# Designing a helical minibinder against an HPt domain

A methionine, long and flexible, sits between a nonpolar patch and a pair of acidic residues on the target, an HPt domain-containing protein from Alphaproteobacteria. All structures and outcomes here come from prediction, and real binding may differ.

Target sequence: MKNSDKKEKGIKVFKRINRLKIRLGRENDARPGHIDEKAVDEAQAMIATLCSQCPNAIGGYLGELAKLWKEMRDMPESPERENVSKSIFTLAHEIKDIGAMCGYDLTAYFAESLRDYIFETELNLDAQRVIIQAHLDAMQVAFKQGAQETDGPMAEELKRVVKIAIEKYS

Starting binder, 84 residues in three helices: DELEIVEAAVPFLAQLLADIEDPDNKEVIDLIKKILKLLLKFAKYMKNNSDDDDEIEEYEELIEIAEELEEIVEDLEEEEEEEQ

Computed backbone of the complex, before any changes:
């Protein structure tokens, strides 16, 4: 790309950002005009601040997931049951994404496993009662341990219980 | 409180993007992308769990601006890739 194209694109980006600052009521904010090591430190602090809110979101999603599973667990095969199952898939996906971003790796691991189980397997009501429940139990235990790696005796025991449930009833 | 966190993060990102002198500053771009992903996930969660119409409207505005910032970052990255 030529230098004149870069300059024109930079002017367009600058104008877009200024319009956004007007919408935010921040058009008069001072501009340092450069990025330095302080800006990098401030960005890292913002990440920490946002990550400090992850337990609220994960806990909320787990609560919703548990509520939907309690509703779905005793439903016969039906379009309504399938709609609840799609909602559980979506919640598991959200838990996996935000958990991975915030260092809740073990919780995210089981959320991904649950999401994939629901997407990849044909419906078996008896199997779901065991397998989905095992995933929820593992996620709750993992979540209560906090932002932890997926290693260690507790993590391996949770993975073993879920793996056995999947293998036995799949 | 939670809305205040989102209200602070969006203008901070806008200012950070405005201050980029070199779109090849990959470290800062990667930080902005991480903040945007976290921010959007958090703001959407808070909006969906609010029962206050004024609060929901504020989250929707902030989410829309954050999504435009995300688009701007993607445009900057596409230009960088074309030059390599």
């Amino acid at each position: 790309m030529k230098n004149s194209d870069k300059k024109e694109k930079g002017i367009k980006v600058f104008k877009r950002i200024n319009r956004l600052k007007i919408r935010l009521g921040r058009e008069n904010d001072a501009r340092p005009g450069h990025i330095d090591e302080k800006a990098v430190d401030e960005a890292q602090a913002m990440i920490a601040t946002l990550c400090s809110q992850c337990p609220n979101a994960i806990g909320g999603y787990l609560g919703e997931l548990a509520k939907l599973w309690k509703e779905m667990r005793d439903m016969p095969e039906s379009p309504e049951r399938e709609n609840v199952s799609k909602s559980i898939f979506t919640l598991a996906h959200e838990i996996k994404d935000i958990g991975a971003m915030c260092g809740y790796d073990l919780t995210a691991y089981f959320a991904e496993s649950l999401r994939d189980y629901i997407f990849e397997t044909e419906l078996n009501l008896d199997a779901q009662r065991v397998i989905i429940q095992a995933h929820l139990d593992a996620m709750q235990v993992a979540f209560k341990q906090g932002a932890q790696e997926t290693d260690g005796p507790m993590a391996e025991e949770l993975k073993r219980v879920v793996k056995i449930a999947i293998e036995k009833y799949s | 409180d939670e809305l205040e966190i989102v209200e602070a993060a969006v203008p901070f990102l806008a200012q950070l993007l405005a201050d980029i002198e070199d779109p090849d500053n990959k470290e800062v771009i990667d930080l902005i992308k991480k903040i945007l992903k976290l921010l959007l996930k958090f703001a959407k969660y808070m909006k969906n769990n609010s029962d206050d119409d004024d609060e929901i409207e504020e989250y929707e505005e902030l989410i829309e601006i954050a999504e435009e910032l995300e688009e701007i970052v993607e445009d900057l990255e596409e230009e960088e890739e074309e030059e390599q």

Each variant is built on the running best, initially the starting design. Mutated residues belong to the binder, and the partners they touch belong to the target.

## D19W, Y45T, E83Y

Asp19 forms a salt bridge with Arg31 and a hydrogen bond to the Gly33 backbone. Tyr45 rests on Ala57 and Tyr61, and Glu83 on Met1. What follows from replacing all three?

Predicted binding is sharply reduced, and no reliable complex emerges. Tryptophan cannot form the salt bridge and threonine offers less surface, so either may contribute.

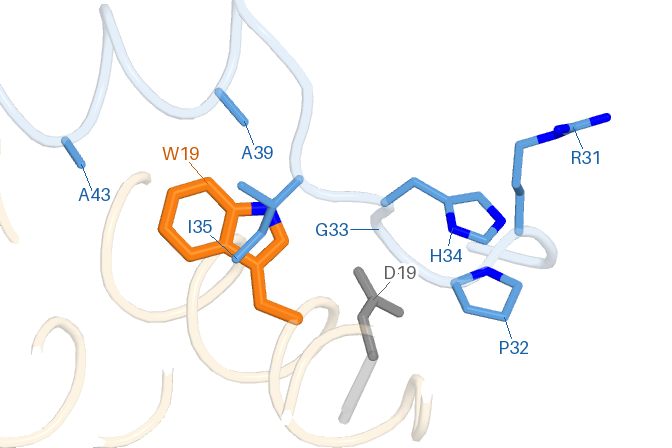
D19W near target residues Arg31 to Ile35, with the old side chain gray, the new one orange and the target's residues blue. These views use one predicted model apiece and draw its polar contacts as dashes; the text follows the consensus of the predictions, so the two can differ.

## A8S, D19N, Y45H

Ala8 only grazes Met46. How does serine fare there, alongside closer substitutes for Asp19 and Tyr45?

The modelled interaction gets much weaker. His45 keeps both neighbors and hydrogen-bonds to Tyr61, but Asn19 merely brushes Ile35. Losing the loop contacts may be the cost.

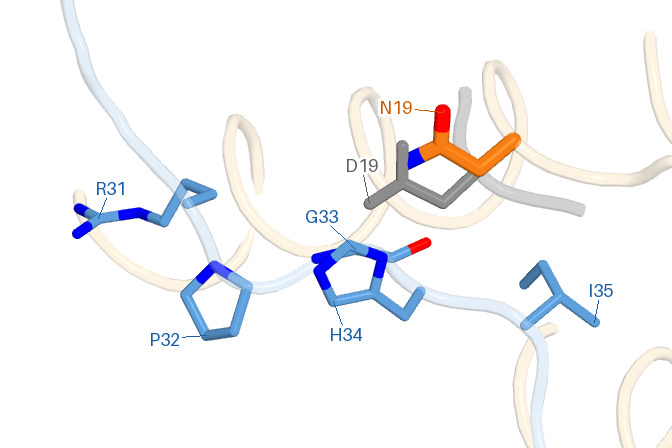
D19N beside target residues Arg31 to Ile35.

## V28L, L38H, E79G

Val28 touches Ile35, Glu79 touches Lys9, and Leu38 nestles among Ile47, Leu50, Cys51 and Met101. What do these replacements do?

They are expected to hurt badly, leaving no dependable binding arrangement. A polar ring probably suits Leu38's greasy surroundings poorly.

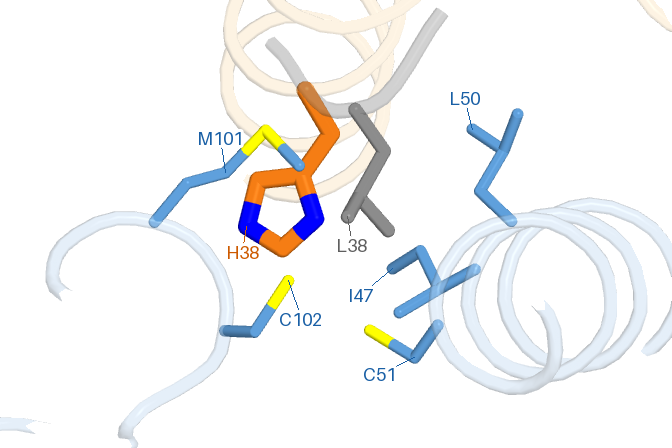
L38H among target Ile47, Leu50, Cys51 and Met101.

## A9L, L38Q, N49I

Ala9 lies against Met46, while Asn49 has no steady partner. What if both turn more hydrophobic and Leu38 turns polar?

The variant greatly underperforms in silico. Leu9 adds Ala43 and Ile47, but Gln38 retains only Ile47, suggesting that an amide cannot replace leucine's nonpolar packing.

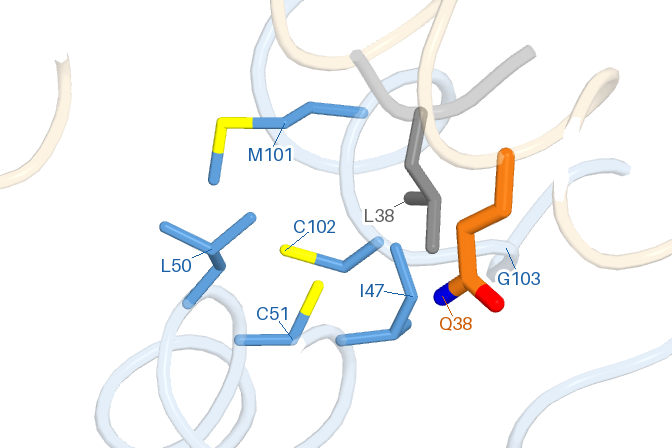
L38Q with target Ile47, Leu50, Cys51 and Met101.

## L17W, L38R, K41M

Leu17 skims Ile17, and Lys41 forms salt bridges with Glu94 and Asp97. What happens when Leu17 grows and the positive charge moves from position 41 to 38?

This is expected to be a far weaker binder, with no trustworthy placement. It plausibly pays for both lost salt bridges and a charge in the nonpolar patch.

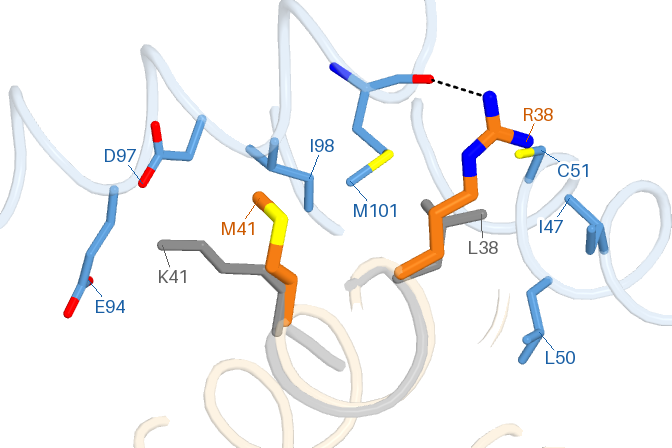
L38R and K41M near target Leu50, Glu94, Asp97 and Met101.

## A18L, E68D, E83S

Ala18 touches Ile17 and bonds through its backbone to Arg31. Glu68 pairs with Arg16, and Glu83 meets Met1. How much do these swaps matter?

Predicted binding is essentially unchanged. Leu18 finds Leu20 and Lys21, Asp68 pairs with Arg19 and Arg23, and Ser83 has no steady partner. Gains and losses may cancel.

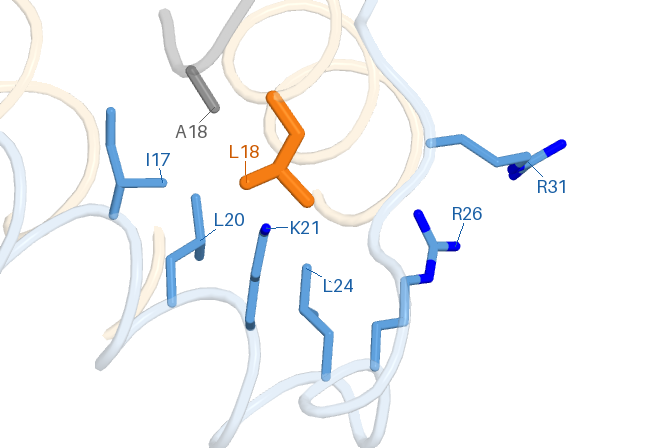
A18L near target Ile17, Leu20, Lys21 and Arg31.

## L17M, D19T, L31Y

Leu31, on helix 2, lightly touches Val40, Ala43, Gln44 and Ile47. What does tyrosine bring, together with changes to Leu17 and the salt-bridging Asp19?

The combination is expected to hurt considerably. Tyr31 packs closer and hydrogen-bonds to Gln44, and Met17 meets Ile17. However, Thr19 keeps only Gly33 and Ile35, and its lost polar bonds may outweigh those gains.

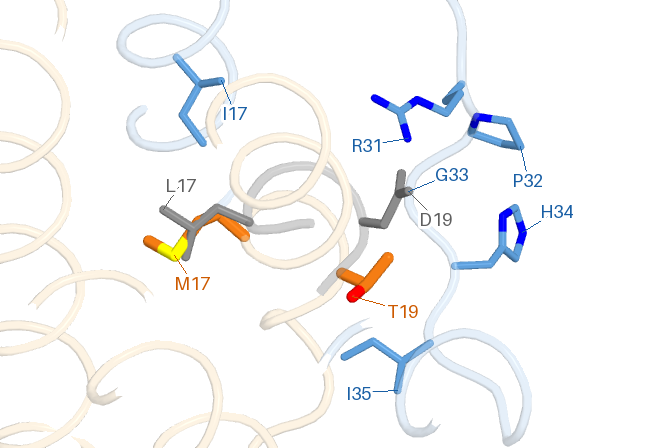
D19T and L17M with target Ile17 and Arg31 to Ile35.

## L39F, F42R, E61L

Leu39 contacts Leu50, Phe42 contacts Gln53, and Glu61 pairs with Arg23. How does the binder respond to these three changes?

The modelled interaction weakens drastically, and the binder has no convincing position. Crowding at 39, charge at 42 and the lost salt bridge are all possible causes.

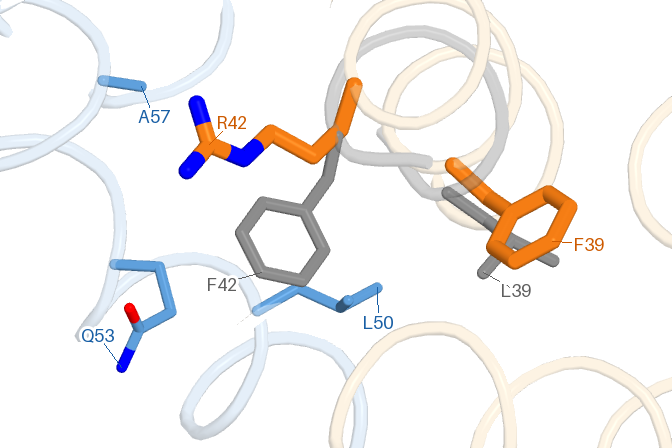
F42R and L39F near target Leu50, Gln53 and Ala57.

## P23V, N25S, F42L

The loop residues Pro23 and Asn25 lack steady partners, and Phe42 leans on Gln53. What comes of a revised loop and leucine at 42?

The variant outperforms in silico and becomes the running best. Leu42 reaches Leu50 as well as Gln53, perhaps letting helix 2 sit more snugly, though the loop mutations may share the credit. The binder's Asp19 loses its Arg31 salt bridge, so that pairing appears dispensable here.

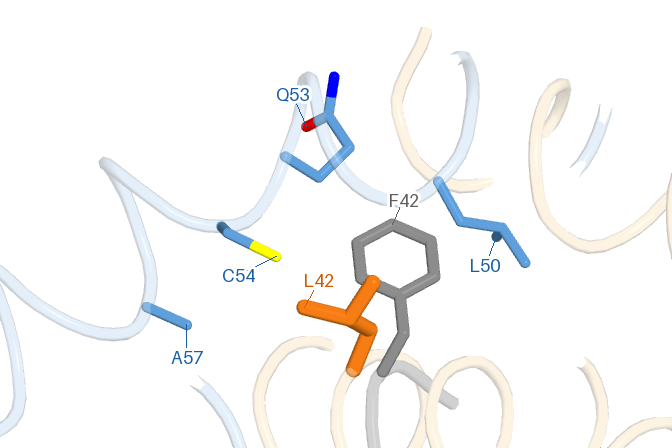
F42L beside target Leu50, Gln53, Cys54 and Ala57.

## A18S, L31A, L69S

Ala18 now grazes Ile17 and Lys21, Leu31 presses on Val40 and Ala43, and Leu69 on Leu20. What is the effect of small side chains at all three?

Predicted binding falls steeply. Ser18 changes little, but Ala31 and Ser69 make only glancing contact. Removing two leucines probably costs hydrophobic packing.

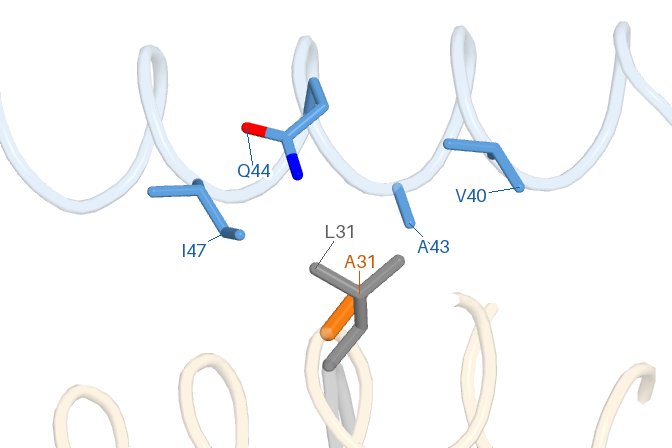
L31A opposite target Val40, Ala43, Gln44 and Ile47.

## D24P, V28L, Y45F

Asp24 has no steady partner and Val28 touches Ile35. Tyr45 lies across Asn56, Ala57, Gly60 and Tyr61, hydrogen-bonding to the Asn56 backbone. What do these mutations yield?

This is expected to be a stronger binder, and it becomes the running best. Phe45 keeps all four neighbors without the hydroxyl, Leu28 reaches Asp36, Ala39 and Val40, and Pro24 brushes Asp36. Broader packing and a stiffer loop may both help. V28L also appeared in the much weaker L38H variant, so its companions evidently matter.

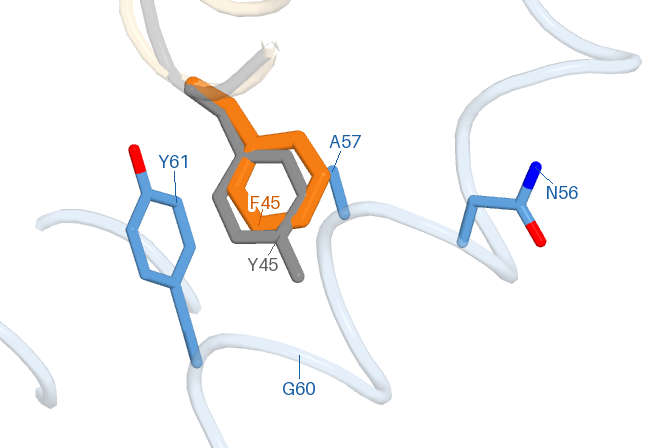
Y45F against target Asn56, Ala57, Gly60 and Tyr61.

## K37R, D75T, E78Q

Lys37 rests on Met101, while Asp75 and Glu78 have no steady partners. Does exchanging them make a difference?

The modelled interaction holds about level. Arg37 still meets Met101, presumably through a similar long side chain, and the other two remain unengaged.

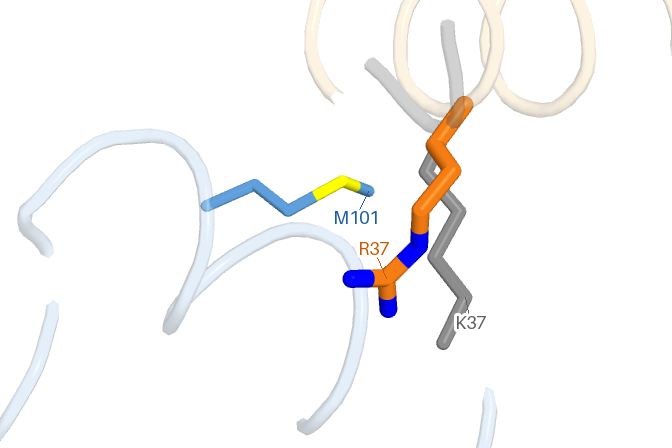
K37R beside target Met101.

## E2A, F12V, Q15R

Glu2 hydrogen-bonds to Asn56, Phe12 covers Glu42, Ala43 and Met46, and Gln15 skims Asp29 and Arg31. How does this reworking of helix 1 fare?

It performs much like the running best in silico and is not kept. Ala2 loses the hydrogen bond and Val12 loses Ala43. Arg15 pairs with Glu42 but nears the like-charged Arg31, so the effects may balance.

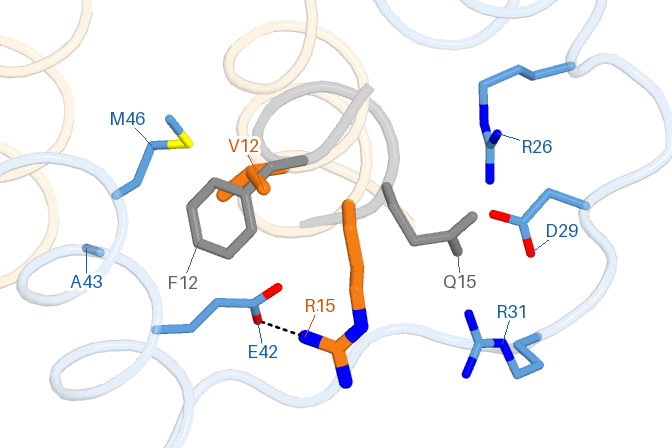
Q15R and F12V near target Arg31, Glu42, Ala43 and Met46.

## A14V, L38M, K41F

Ala14 lacks a steady partner, Leu38 contacts Leu50, Cys51 and Met101, and Lys41 pairs with Glu94 and Asp97. What do three nonpolar replacements do?

Predicted binding is greatly reduced. Val14 gains Leu20, Lys21 and Leu24, and Met38 keeps leucine's partners. Phe41 adds Ala57 and Tyr61 but forfeits both salt bridges, a likely though unisolated cause.

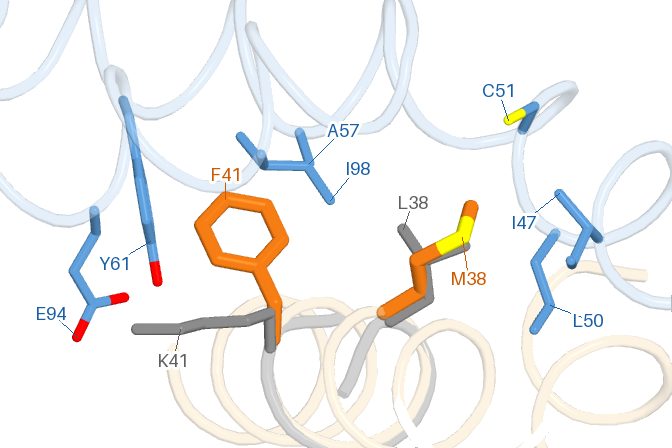
L38M and K41F with target Leu50, Cys51, Tyr61 and Glu94.

## Q15E, L31F, D75L

Gln15 skims Arg31, Asp75 is unengaged, and Leu31 fits against Val40, Ala43, Gln44 and Ile47. What results from an acid, a leucine and a ring?

The design underperforms by a wide margin in silico. Glu15 pairs with Arg31 and Leu75 reaches Val13, but Phe31 loses Val40. The ring may displace helix 2, although the contacts do not clearly explain so large a drop.

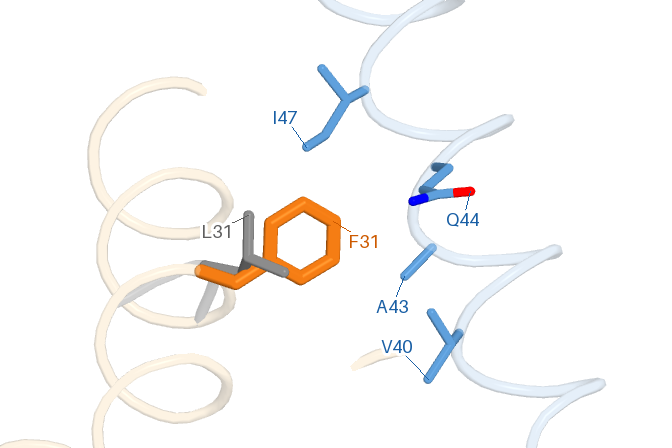
L31F facing target Val40, Ala43, Gln44 and Ile47.

## V10I, S25M, L38E

Val10 has no steady partner, Ser25 now hydrogen-bonds to Asp36, and Leu38 occupies the nonpolar patch. What follows when all three change?

The modelled interaction gets far weaker, with no credible docking. Burying an acid near Asp97 is probably costly, and methionine cannot replace serine's hydroxyl.

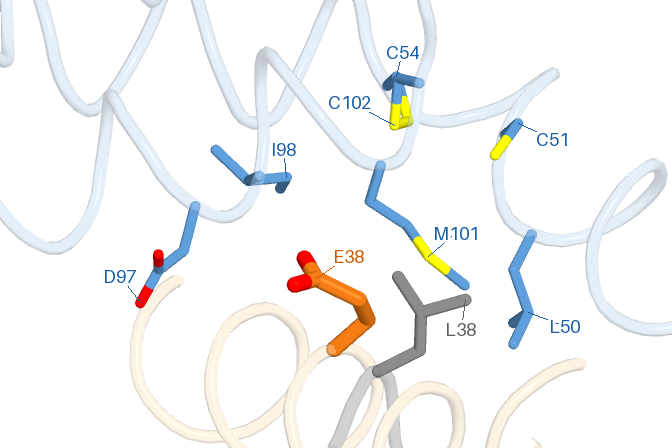
L38E near target Leu50, Cys51, Asp97 and Met101.

## E2A, P11A, L16I

Glu2 bonds to Asn56, Pro11 is unengaged, and Leu16 grazes His34 and Ala39. How do these helix 1 mutations compare?

Predicted binding is about the same, so the running best stays. Ile16 settles on Ala39, perhaps offsetting Ala2's lost hydrogen bond, while Ala11 finds no steady partner.

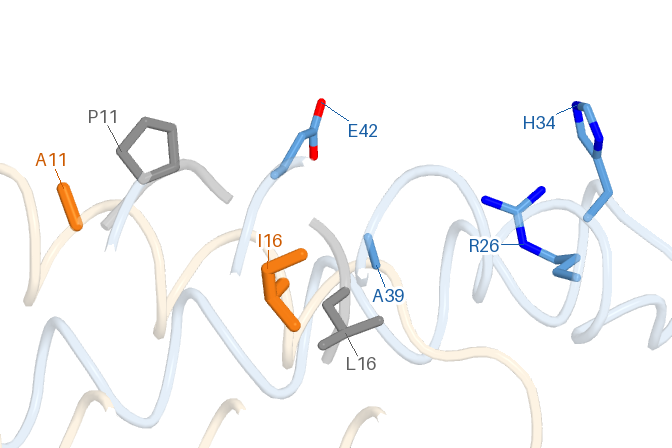
L16I and P11A near target Arg26, His34, Ala39 and Glu42.

## What this target wants

The overall best carries P23V, D24P, N25S, V28L, F42L and Y45F. It outperforms the start in silico, with a confidently predicted interface.

Final sequence: DELEIVEAAVPFLAQLLADIEDVPSKELIDLIKKILKLLLKLAKFMKNNSDDDDEIEEYEELIEIAEELEEIVEDLEEEEEEEQ

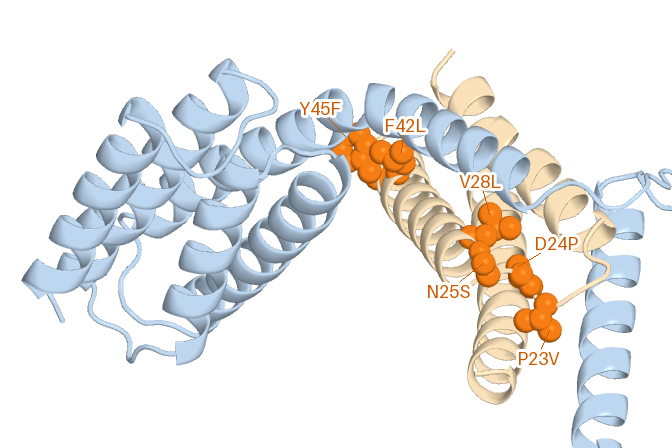
The final complex, with the target pale blue, the binder pale orange and side chains that differ from the start as orange spheres.

The predictions favor a nonpolar face on binder helix 2. Leu28, Leu31, Ile35, Leu38 and Leu42 follow the target from Ala39 to Gln53, with Leu38 also reaching Met101, and Phe45 lies over Gly60 and Tyr61. Binder Ile5, Ala9 and Phe12 add packing from helix 1.

The favored polar contacts join binder Lys41 to target Glu94 and Asp97, and binder Ser25 to target Asp36. Binder positions 2, 12, 15, 16 and 37 appear more forgiving.

Because mutations came in groups, the cautions are inferences. The predictions argue against polar or charged residues at binder position 38, removing the positive charge at 41, and either alanine or an aromatic ring at 31. Replacing binder Asp19 also accompanies large predicted losses in the starting design, although it makes no steady contact in the final one.